An antibody Fv against an archaeal sugar-phosphate isomerase

The starting design is an antibody Fv that sits across a strand, a loop and neighboring helices of its target, an archaeal RpiB/LacA/LacB family sugar-phosphate isomerase. All structures and binding outcomes here are computed, not measured.

Target sequence: MKKRVYIGADHRGFKLKNQLLEHLEKKYDVIDLGNTIYDKNDDYPIYATRVGLAVSEGKSFGILICGSGQGISIAANKVKGIRAALCENVKDAKLSRSDDDANIICLQGTTKLETAKKMIKTFIETKLKTKNKYKRRINQIKRLEK

Starting design: VH: EVQLQESGPSLVKPSQTLSLTCSVTGDSLTKDYWSWIRKFPGNKLEYMGYIFSRGSTVYHPSLKSRISITRDTSKNQYYLQLNSVTTEDTATYYCARYDQEYWGQGTSVTVSS VL: DIVLTQSPATLSVTPGDSVSLSCRASQSIVFFLHWYQQKSHESPRLLIKYVEKSVSGIPSRFSGSGSGTDFTLSINSVETEDFGMYFCQQPGIIHVTFGGGTKLEIK

Modelled complex:
Amino acid sequence: MKKRVYIGADHRGFKLKNQLLEHLEKKYDVIDLGNTIYDKNDDYPIYATRVGLAVSEGKSFGILICGSGQGISIAANKVKGIRAALCENVKDAKLSRSDDDANIICLQGTTKLETAKKMIKTFIETKLKTKNKYKRRINQIKRLEK
Amino acid sequence: EVQLQESGPSLVKPSQTLSLTCSVTGDSLTKDYWSWIRKFPGNKLEYMGYIFSRGSTVYHPSLKSRISITRDTSKNQYYLQLNSVTTEDTATYYCARYDQEYWGQGTSVTVSS
Amino acid sequence: DIVLTQSPATLSVTPGDSVSLSCRASQSIVFFLHWYQQKSHESPRLLIKYVEKSVSGIPSRFSGSGSGTDFTLSINSVETEDFGMYFCQQPGIIHVTFGGGTKLEIK
């Protein structure tokens, strides 16, 4: 049984998203939440919301891509239950999981394909550290949503 | 102009499979994602599931064991199968684009002996 | 799951009246609420998305407001074509929730 992963991107992440889909579908049950066409007028908060809701309800992982990754990560974090991390490298992806239990990785649209593949693999496969301090801090983040 | 039209039987016996077709014109099934929704007697609406641009599906958890959504992109049609129906599956069934601006007319299905 | 509670269940009015329909969410939702109209023997029609955003082709007498857990659909000067069911909806991918509906009927 393949893990389910949700992916979304605006026009600035469109190319990278489509390239990643070909790779990810071999390993994961990937759901593309759009945009599925190139539309330079689309708005990244739409895709952050779709992926955020799906990840929050399904307790799965998400991938979001826009130009800088900043806006889409900010928008995703407004969705209850989401801890979205903007990552620029494999180390960021690892730490976002091991220390902060992120459930959405956000990428810049300019991230090199091979680097993005490694970042996503590390993000999904890295587990939360078991020490109580990490659980405490994550619970404090969750309380901010109330 | 996007148009959706449901078709299928109006009467199904308990324990059988309900099978419905949604025919789409004016848009492509591969462009976005598409849904089945039903309205029970008493005006309760329930989403049943989605079929996405690349053919994957997401189902409402309460229906997951009984529902199948499939498609034929060459006919621009997508389908609902609901197995092992009971009288509680009596409803009007709608197909709709995910943005909910375009719905079919709905088809009334009664599950009765 | 979020539960959406609509009130009143039925609202009887005379054409020309202005009315407000209520939708209350069981937990806070921000910008994730849509409103639909469904007339007898018709499919649902999207009226308002994201709490207050107008939809192309919908008369301006329809407007939405609210935040947190409390949301309102307002109809300024009800017309005879407005009678029917009104539903609020929280959109989603896995779980999509509709309110129980408010029936708007002629007095």

Numbering is sequential along each chain. Binder residues are marked VH or VL, and unmarked residues are the target's.

VH Phe52 lies against Ile31 and Leu33, while VH Arg54 touches Leu21 and forms a salt bridge with Glu25. VH Tyr33 and VH Tyr98 hydrogen-bond to Arg50. The VL loops follow the helix bearing Ile46, Thr49, Ala54 and Glu57. This design is the first incumbent, the best so far, on which the next mutations are made.

Trial 1. Q: What happens with valine in place of VL Ile94 and serine in place of VL His95? A: Predicted binding is about the same, and the incumbent stays. Valine still touches Glu57, and serine trades histidine's packing for hydrogen bonds to that glutamate, apparently an even exchange.

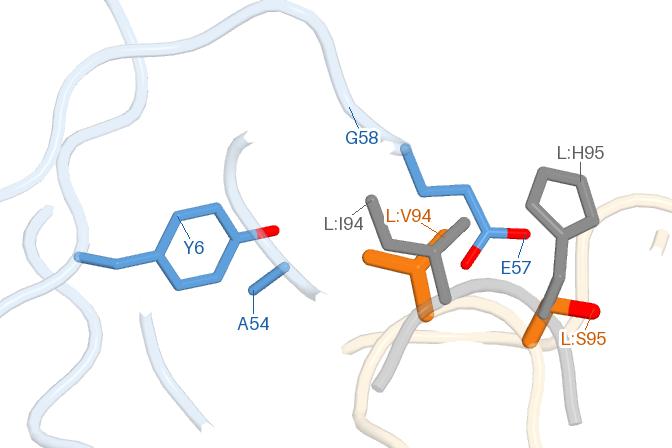
Valine in place of VL Ile94 and serine in place of VL His95 near Glu57, with old side chains gray, new ones orange and target residues blue. Dashes in these pictures mark polar contacts in a single prediction; the text follows the consensus of the predictions, so the two can differ.

Trial 2. Q: What about valine in place of VH Phe52 and leucine in place of VH Arg54? A: The pair is predicted to diminish binding greatly. Valine reaches Ile31 but not Leu33, and uncharged leucine gives up both the Glu25 salt bridge and the Leu21 contact. Either mutation could be responsible.

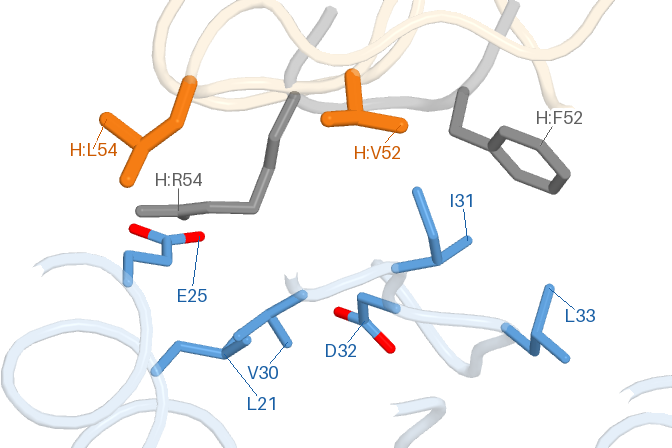
Valine in place of VH Phe52 and leucine in place of VH Arg54, with Leu21, Glu25, Ile31 and Leu33.

Trial 3. Q: How does the design fare with lysine in place of VH Arg54, tyrosine in place of VL Ile93 and arginine in place of VL His95? A: The modelled interface deteriorates sharply. Tyrosine gains a hydrogen bond to Arg50 and arginine a salt bridge to Glu57, but lysine, although positive, loses the Glu25 bridge and the Leu21 contact. Charge alone may not substitute for VH Arg54, though the bulkier VL residues could also cost something.

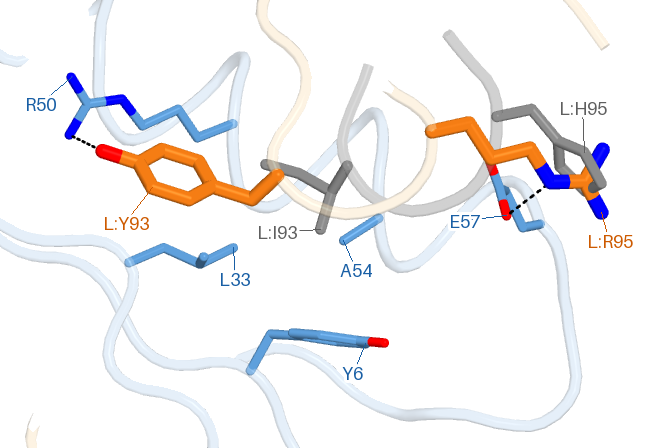
Tyrosine in place of VL Ile93 and arginine in place of VL His95, with Leu33, Arg50 and Glu57.

Trial 4. Q: What follows from isoleucine in place of VH Val58 and glutamate in place of VH Tyr98? A: They are predicted to boost binding, and both enter the incumbent. Isoleucine, one carbon larger, keeps Ile31 and reaches Tyr6. Glutamate gives up tyrosine's hold on Arg50 and finds no lasting partner, while VL Ile94 gains a backbone hydrogen bond to Glu57. Neither mutation can be credited alone.

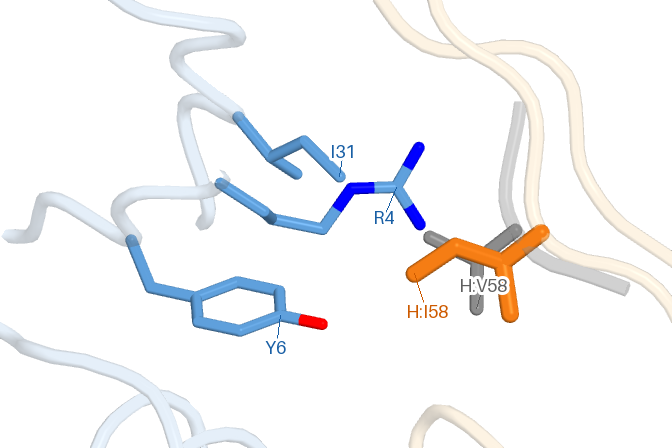
Isoleucine in place of VH Val58, with Tyr6 and Ile31.

Trial 5. Q: What comes of tyrosine in place of both VH Asp99 and VL Phe32? A: This is computed to be unfavorable. In the incumbent, VH Asp99 forms a salt bridge with Arg50, which tyrosine replaces with a hydrogen bond and packing. VL Tyr32 keeps Thr49 and Leu53 but loses Arg50, so poorer engagement of that arginine is a plausible cause.

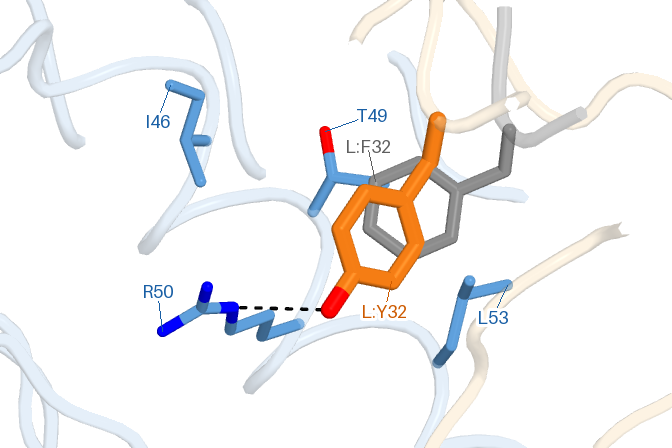
Tyrosine in place of VL Phe32, with Thr49, Arg50 and Leu53.

Trial 6. Q: And leucine in place of VH Phe52, with phenylalanine in place of VL Tyr50? A: The combination is predicted to be very damaging. VL Phe50 keeps the Ile46 contact, but leucine misses Leu33, and the hydrogen bonds from VH Ser56 to Asp29 and VH Thr57 to Arg4 disappear. The ring of VH Phe52 may help seat its whole loop.

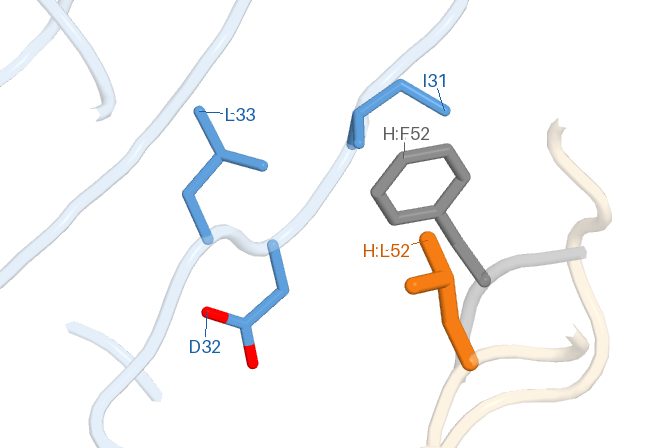
Leucine in place of VH Phe52, with Ile31 and Leu33.

Trial 7. Q: What is the effect of histidine in place of VH Ser53, leucine in place of VL Phe32 and threonine in place of VL Ile94? A: The modelled interface deteriorates. Histidine hydrogen-bonds to Asp32 and meets Thr36, leucine keeps phenylalanine's partners, and threonine touches Tyr6 and bonds to Glu57. Meanwhile VH Ser56 loses Asp29 and VH Ile58 loses Tyr6. These mixed changes do not clearly explain the decline.

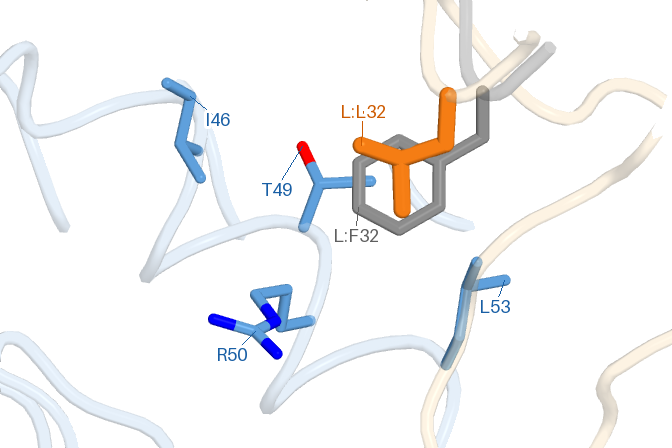
Leucine in place of VL Phe32, with Thr49, Arg50 and Leu53.

Trial 8. Q: What about arginine in place of VH Lys31 and histidine in place of both VH Tyr33 and VH Asp99? A: Together they are predicted to diminish binding. The backbone hydrogen bond to Thr36 survives, and VH His33 bonds to the Asp32 backbone. VH His99, however, only grazes Arg50, again suggesting that the lost salt bridge matters.

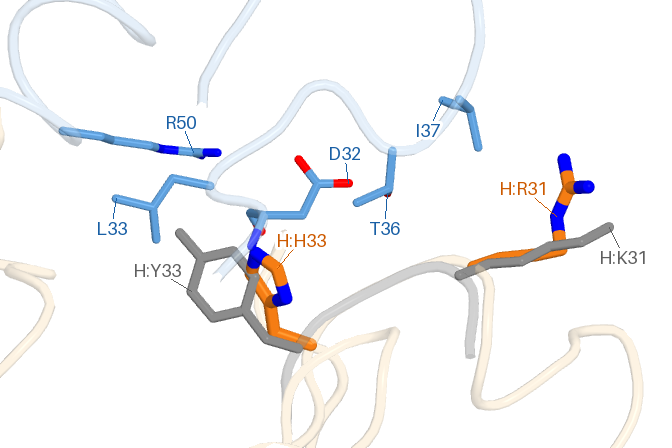
Histidine in place of VH Tyr33 and arginine in place of VH Lys31, with Asp32, Leu33 and Thr36.

Trial 9. Q: What results from tryptophan in place of VH Tyr33 and arginine in place of VL Lys53? A: They are predicted to be tolerated, with no real gain, so the incumbent stands. The larger ring touches Arg50 as well as Leu33, and arginine forms a salt bridge with Asp43. Extra contacts need not make a better design.

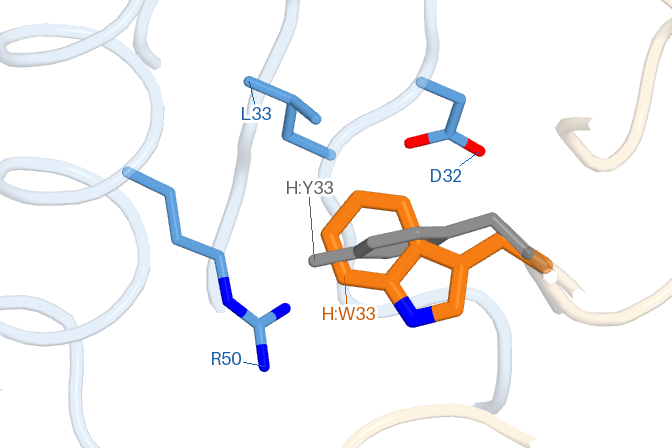
Tryptophan in place of VH Tyr33, with Leu33 and Arg50.

Trial 10. Q: How do glutamate in place of VH Asp32, isoleucine in place of VH Ser56 and tryptophan in place of VL Phe31 fare? A: They are computed to be strongly unfavorable. Glutamate remains at the margin near Thr36, and tryptophan spans Pro45 and Ile46. Isoleucine meets Ile31, but its side chain cannot hydrogen-bond to Asp29, and VH Thr57 lets go of Arg4. Losing these polar links may outweigh the added packing.

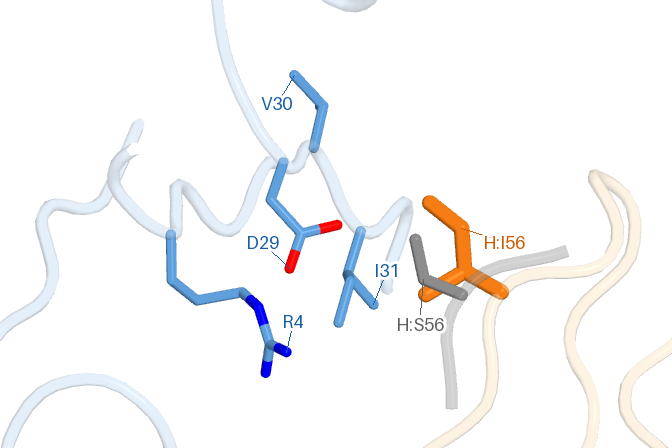
Isoleucine in place of VH Ser56, with Arg4, Asp29 and Ile31.

Trial 11. Q: What happens with tryptophan in place of VH Tyr33, isoleucine in place of VH Phe52 and glutamate in place of VH Thr57? A: The modelled interface deteriorates badly. Isoleucine misses Leu33, glutamate scarcely reaches Arg4, and hydrogen bonds to Asp29 and Thr36 vanish elsewhere. Tryptophan makes the same contacts as in trial 9, so suspicion falls on the other two mutations.

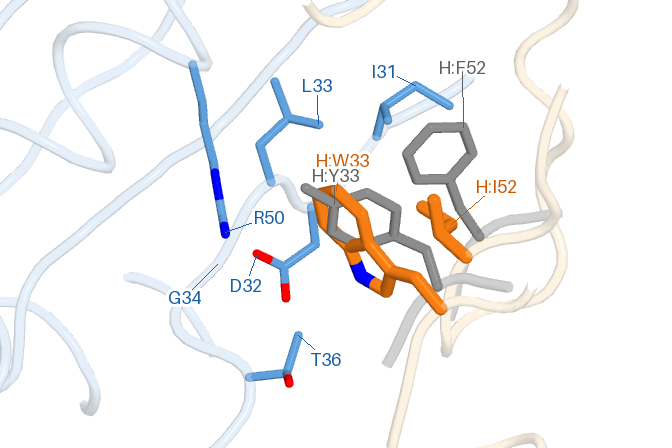
Tryptophan in place of VH Tyr33 and isoleucine in place of VH Phe52, with Ile31, Leu33 and Arg50.

Trial 12. Q: And glutamate in place of VH Asp32, isoleucine in place of VH Phe52 and tyrosine in place of VL Ile94? A: This set is predicted to be severely damaging. The binder shifts on the target. Glutamate picks up Ile37, but isoleucine leaves Ile31 and Leu33, and tyrosine loses Glu57 without finding another partner. Disturbing both chains' footholds may be what moves the Fv.

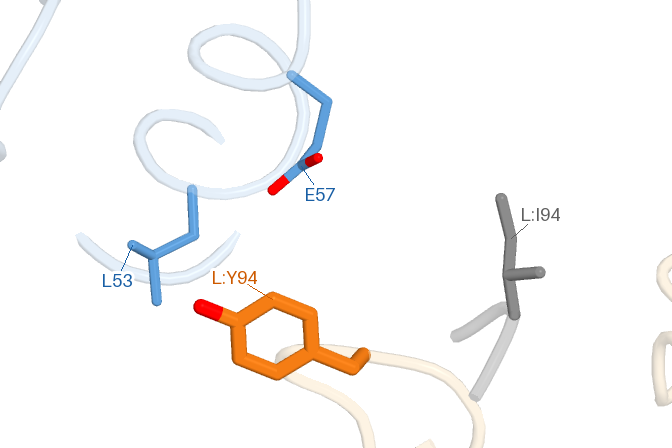
Tyrosine in place of VL Ile94, with Leu53 and Glu57, the old binder overlaid on the new pose.

Trial 13. Q: What comes of histidine in place of VH Ser53, lysine in place of VH Ser56 and valine in place of VL Ile29? A: The set is predicted to be advantageous and joins the incumbent. Histidine engages Asp32 and Thr36, and VH Tyr33 bonds to the nearby target backbone. Lysine turns the Asp29 hydrogen bond into a salt bridge while lying against Ile31, and valine makes no lasting contact. Trial 7 has the same histidine but loses Asp29, so holding that acid may be the difference.

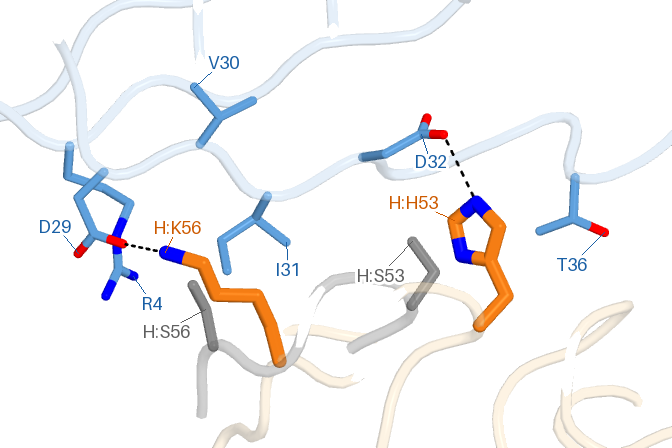
Lysine in place of VH Ser56 and histidine in place of VH Ser53, with Asp29, Ile31, Asp32 and Thr36.

Trial 14. Q: What about aspartate in place of VH Tyr33, alanine in place of VL Val51 and serine in place of VL His95? A: They are computed to be neutral and are not kept. Serine maintains hydrogen bonding to Glu57, and alanine, like valine, stays off the target. Aspartate loses tyrosine's packing and its bonds to the backbone from Asp32 to Gly34. The contacts do not explain why that costs so little.

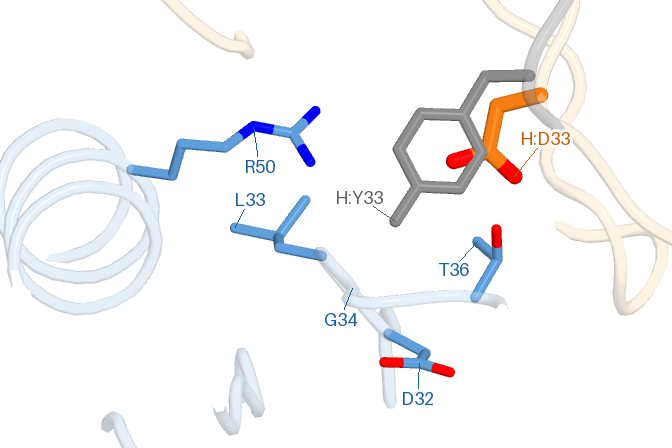
Aspartate in place of VH Tyr33, with Asp32, Leu33, Gly34 and Thr36.

Trial 15. Q: What follows from tyrosine in place of VH Glu98, leucine in place of VL Ile93 and asparagine in place of VL His95? A: Predicted binding hardly changes, and the incumbent remains. VH Glu98 by now has a salt bridge with Arg50, which tyrosine exchanges for packing. Leucine keeps Leu33 and Arg50, while asparagine nearly loses Glu57. Neither polar link seems indispensable here.

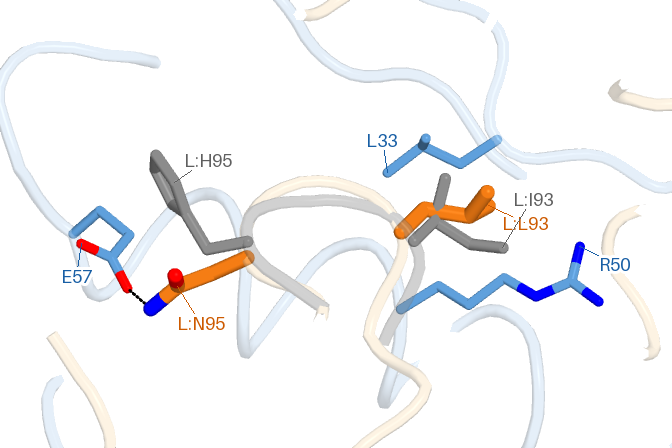
Leucine in place of VL Ile93 and asparagine in place of VL His95, with Leu33, Arg50 and Glu57.

Trial 16. Q: How does the design fare with leucine in place of VL Phe32, asparagine in place of VL Gly92 and proline in place of VL Ile93? A: The modelled interface improves, and all three are carried forward. Leucine keeps Thr49, Arg50 and Leu53 but drops Ile46, and proline retains Leu33 and Arg50. Asparagine rests on Arg50 and bonds to its backbone, while VL Tyr50 also gains a hydrogen bond to that arginine. This closer surround may outweigh VL His95 losing Glu57 and VH Phe52 losing Leu33.

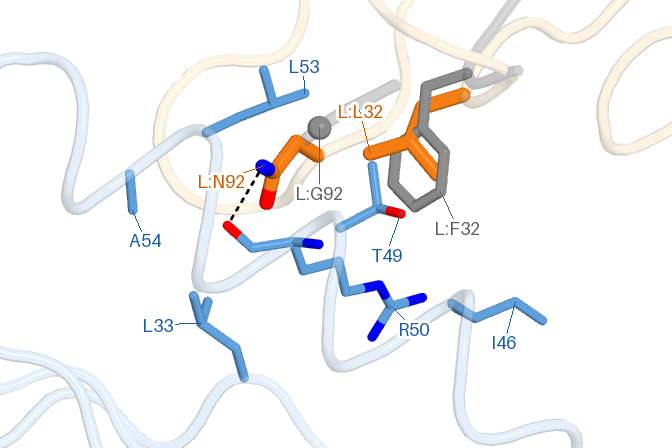
Leucine in place of VL Phe32 and asparagine in place of VL Gly92, with Thr49, Arg50 and Leu53.

Trial 17. Q: What results from isoleucine in place of VL Val29, glycine in place of VL Phe31 and leucine in place of VL Ile94? A: They are predicted to diminish binding. Isoleucine stays peripheral, and leucine trades Leu33 for Glu57. Glycine has no side chain to cover Pro45, Ile46 and Thr49, and neighboring VL Leu32 loses Arg50 and Leu53. The missing ring is a likely cause, though it is not tested alone.

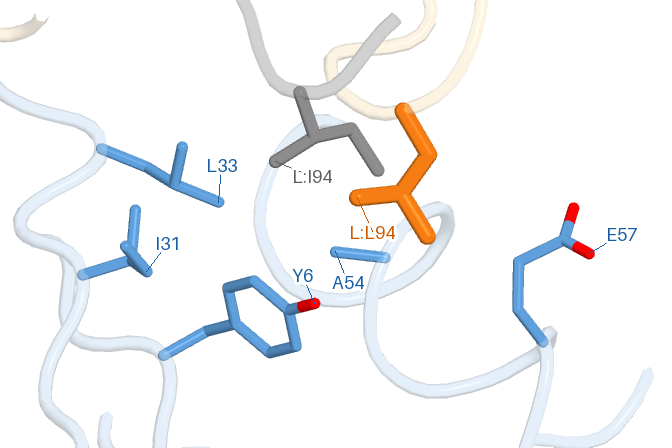
Leucine in place of VL Ile94, with Tyr6, Leu33, Ala54 and Glu57.

The best design is the incumbent from trial 16, combining the mutations of trials 4, 13 and 16. It is predicted to bind far better than the start, and its interface is modelled with confidence.

Final design: VH: EVQLQESGPSLVKPSQTLSLTCSVTGDSLTKDYWSWIRKFPGNKLEYMGYIFHRGKTIYHPSLKSRISITRDTSKNQYYLQLNSVTTEDTATYYCAREDQEYWGQGTSVTVSS VL: DIVLTQSPATLSVTPGDSVSLSCRASQSVVFLLHWYQQKSHESPRLLIKYVEKSVSGIPSRFSGSGSGTDFTLSINSVETEDFGMYFCQQPNPIHVTFGGGTKLEIK

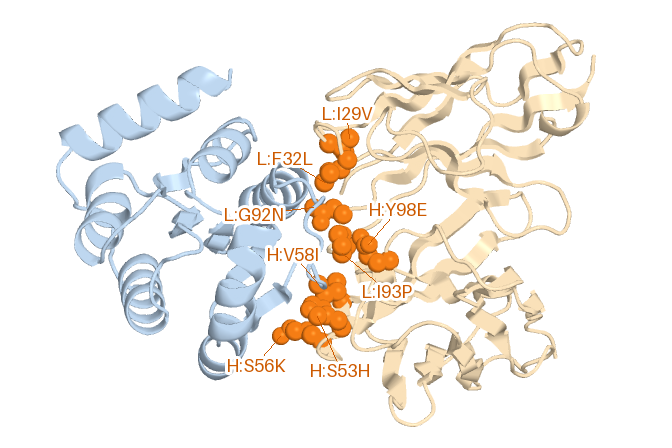
The final complex, with the target pale blue, the binder pale orange and side chains that differ from the start as orange spheres.

What does this target want from a binder? Every trial combines mutations, so the preferences are inferred. On the VH side, the predictions favor aromatic VH Phe52 and aliphatic VH Ile58 against Ile31, with polar partners for the surrounding acids: VH Arg54 for Glu25, VH Lys56 for Asp29 and VH His53 for Asp32.

Along the helix, they favor nonpolar cover, with the ring of VL Phe31 over Pro45, Ile46 and Thr49, VL Leu32 against Leu53, and VL Ile94 among Tyr6, Leu33 and Ala54. Arg50 appears best served by a nearby acid, VH Glu98 in the final model, together with packing from VL Pro93 and hydrogen bonds from VL Asn92 and VL Tyr50. VH Tyr33 and VL His95 allow more variety.

The predictions argue most consistently against aliphatic replacements for VH Phe52, although its Leu33 contact cannot be the whole reason, since the best design lacks it. They also disfavor designs that replace VH Arg54 or VH Asp99, offer Asp29 only a nonpolar side chain, or strip the ring from VL Phe31.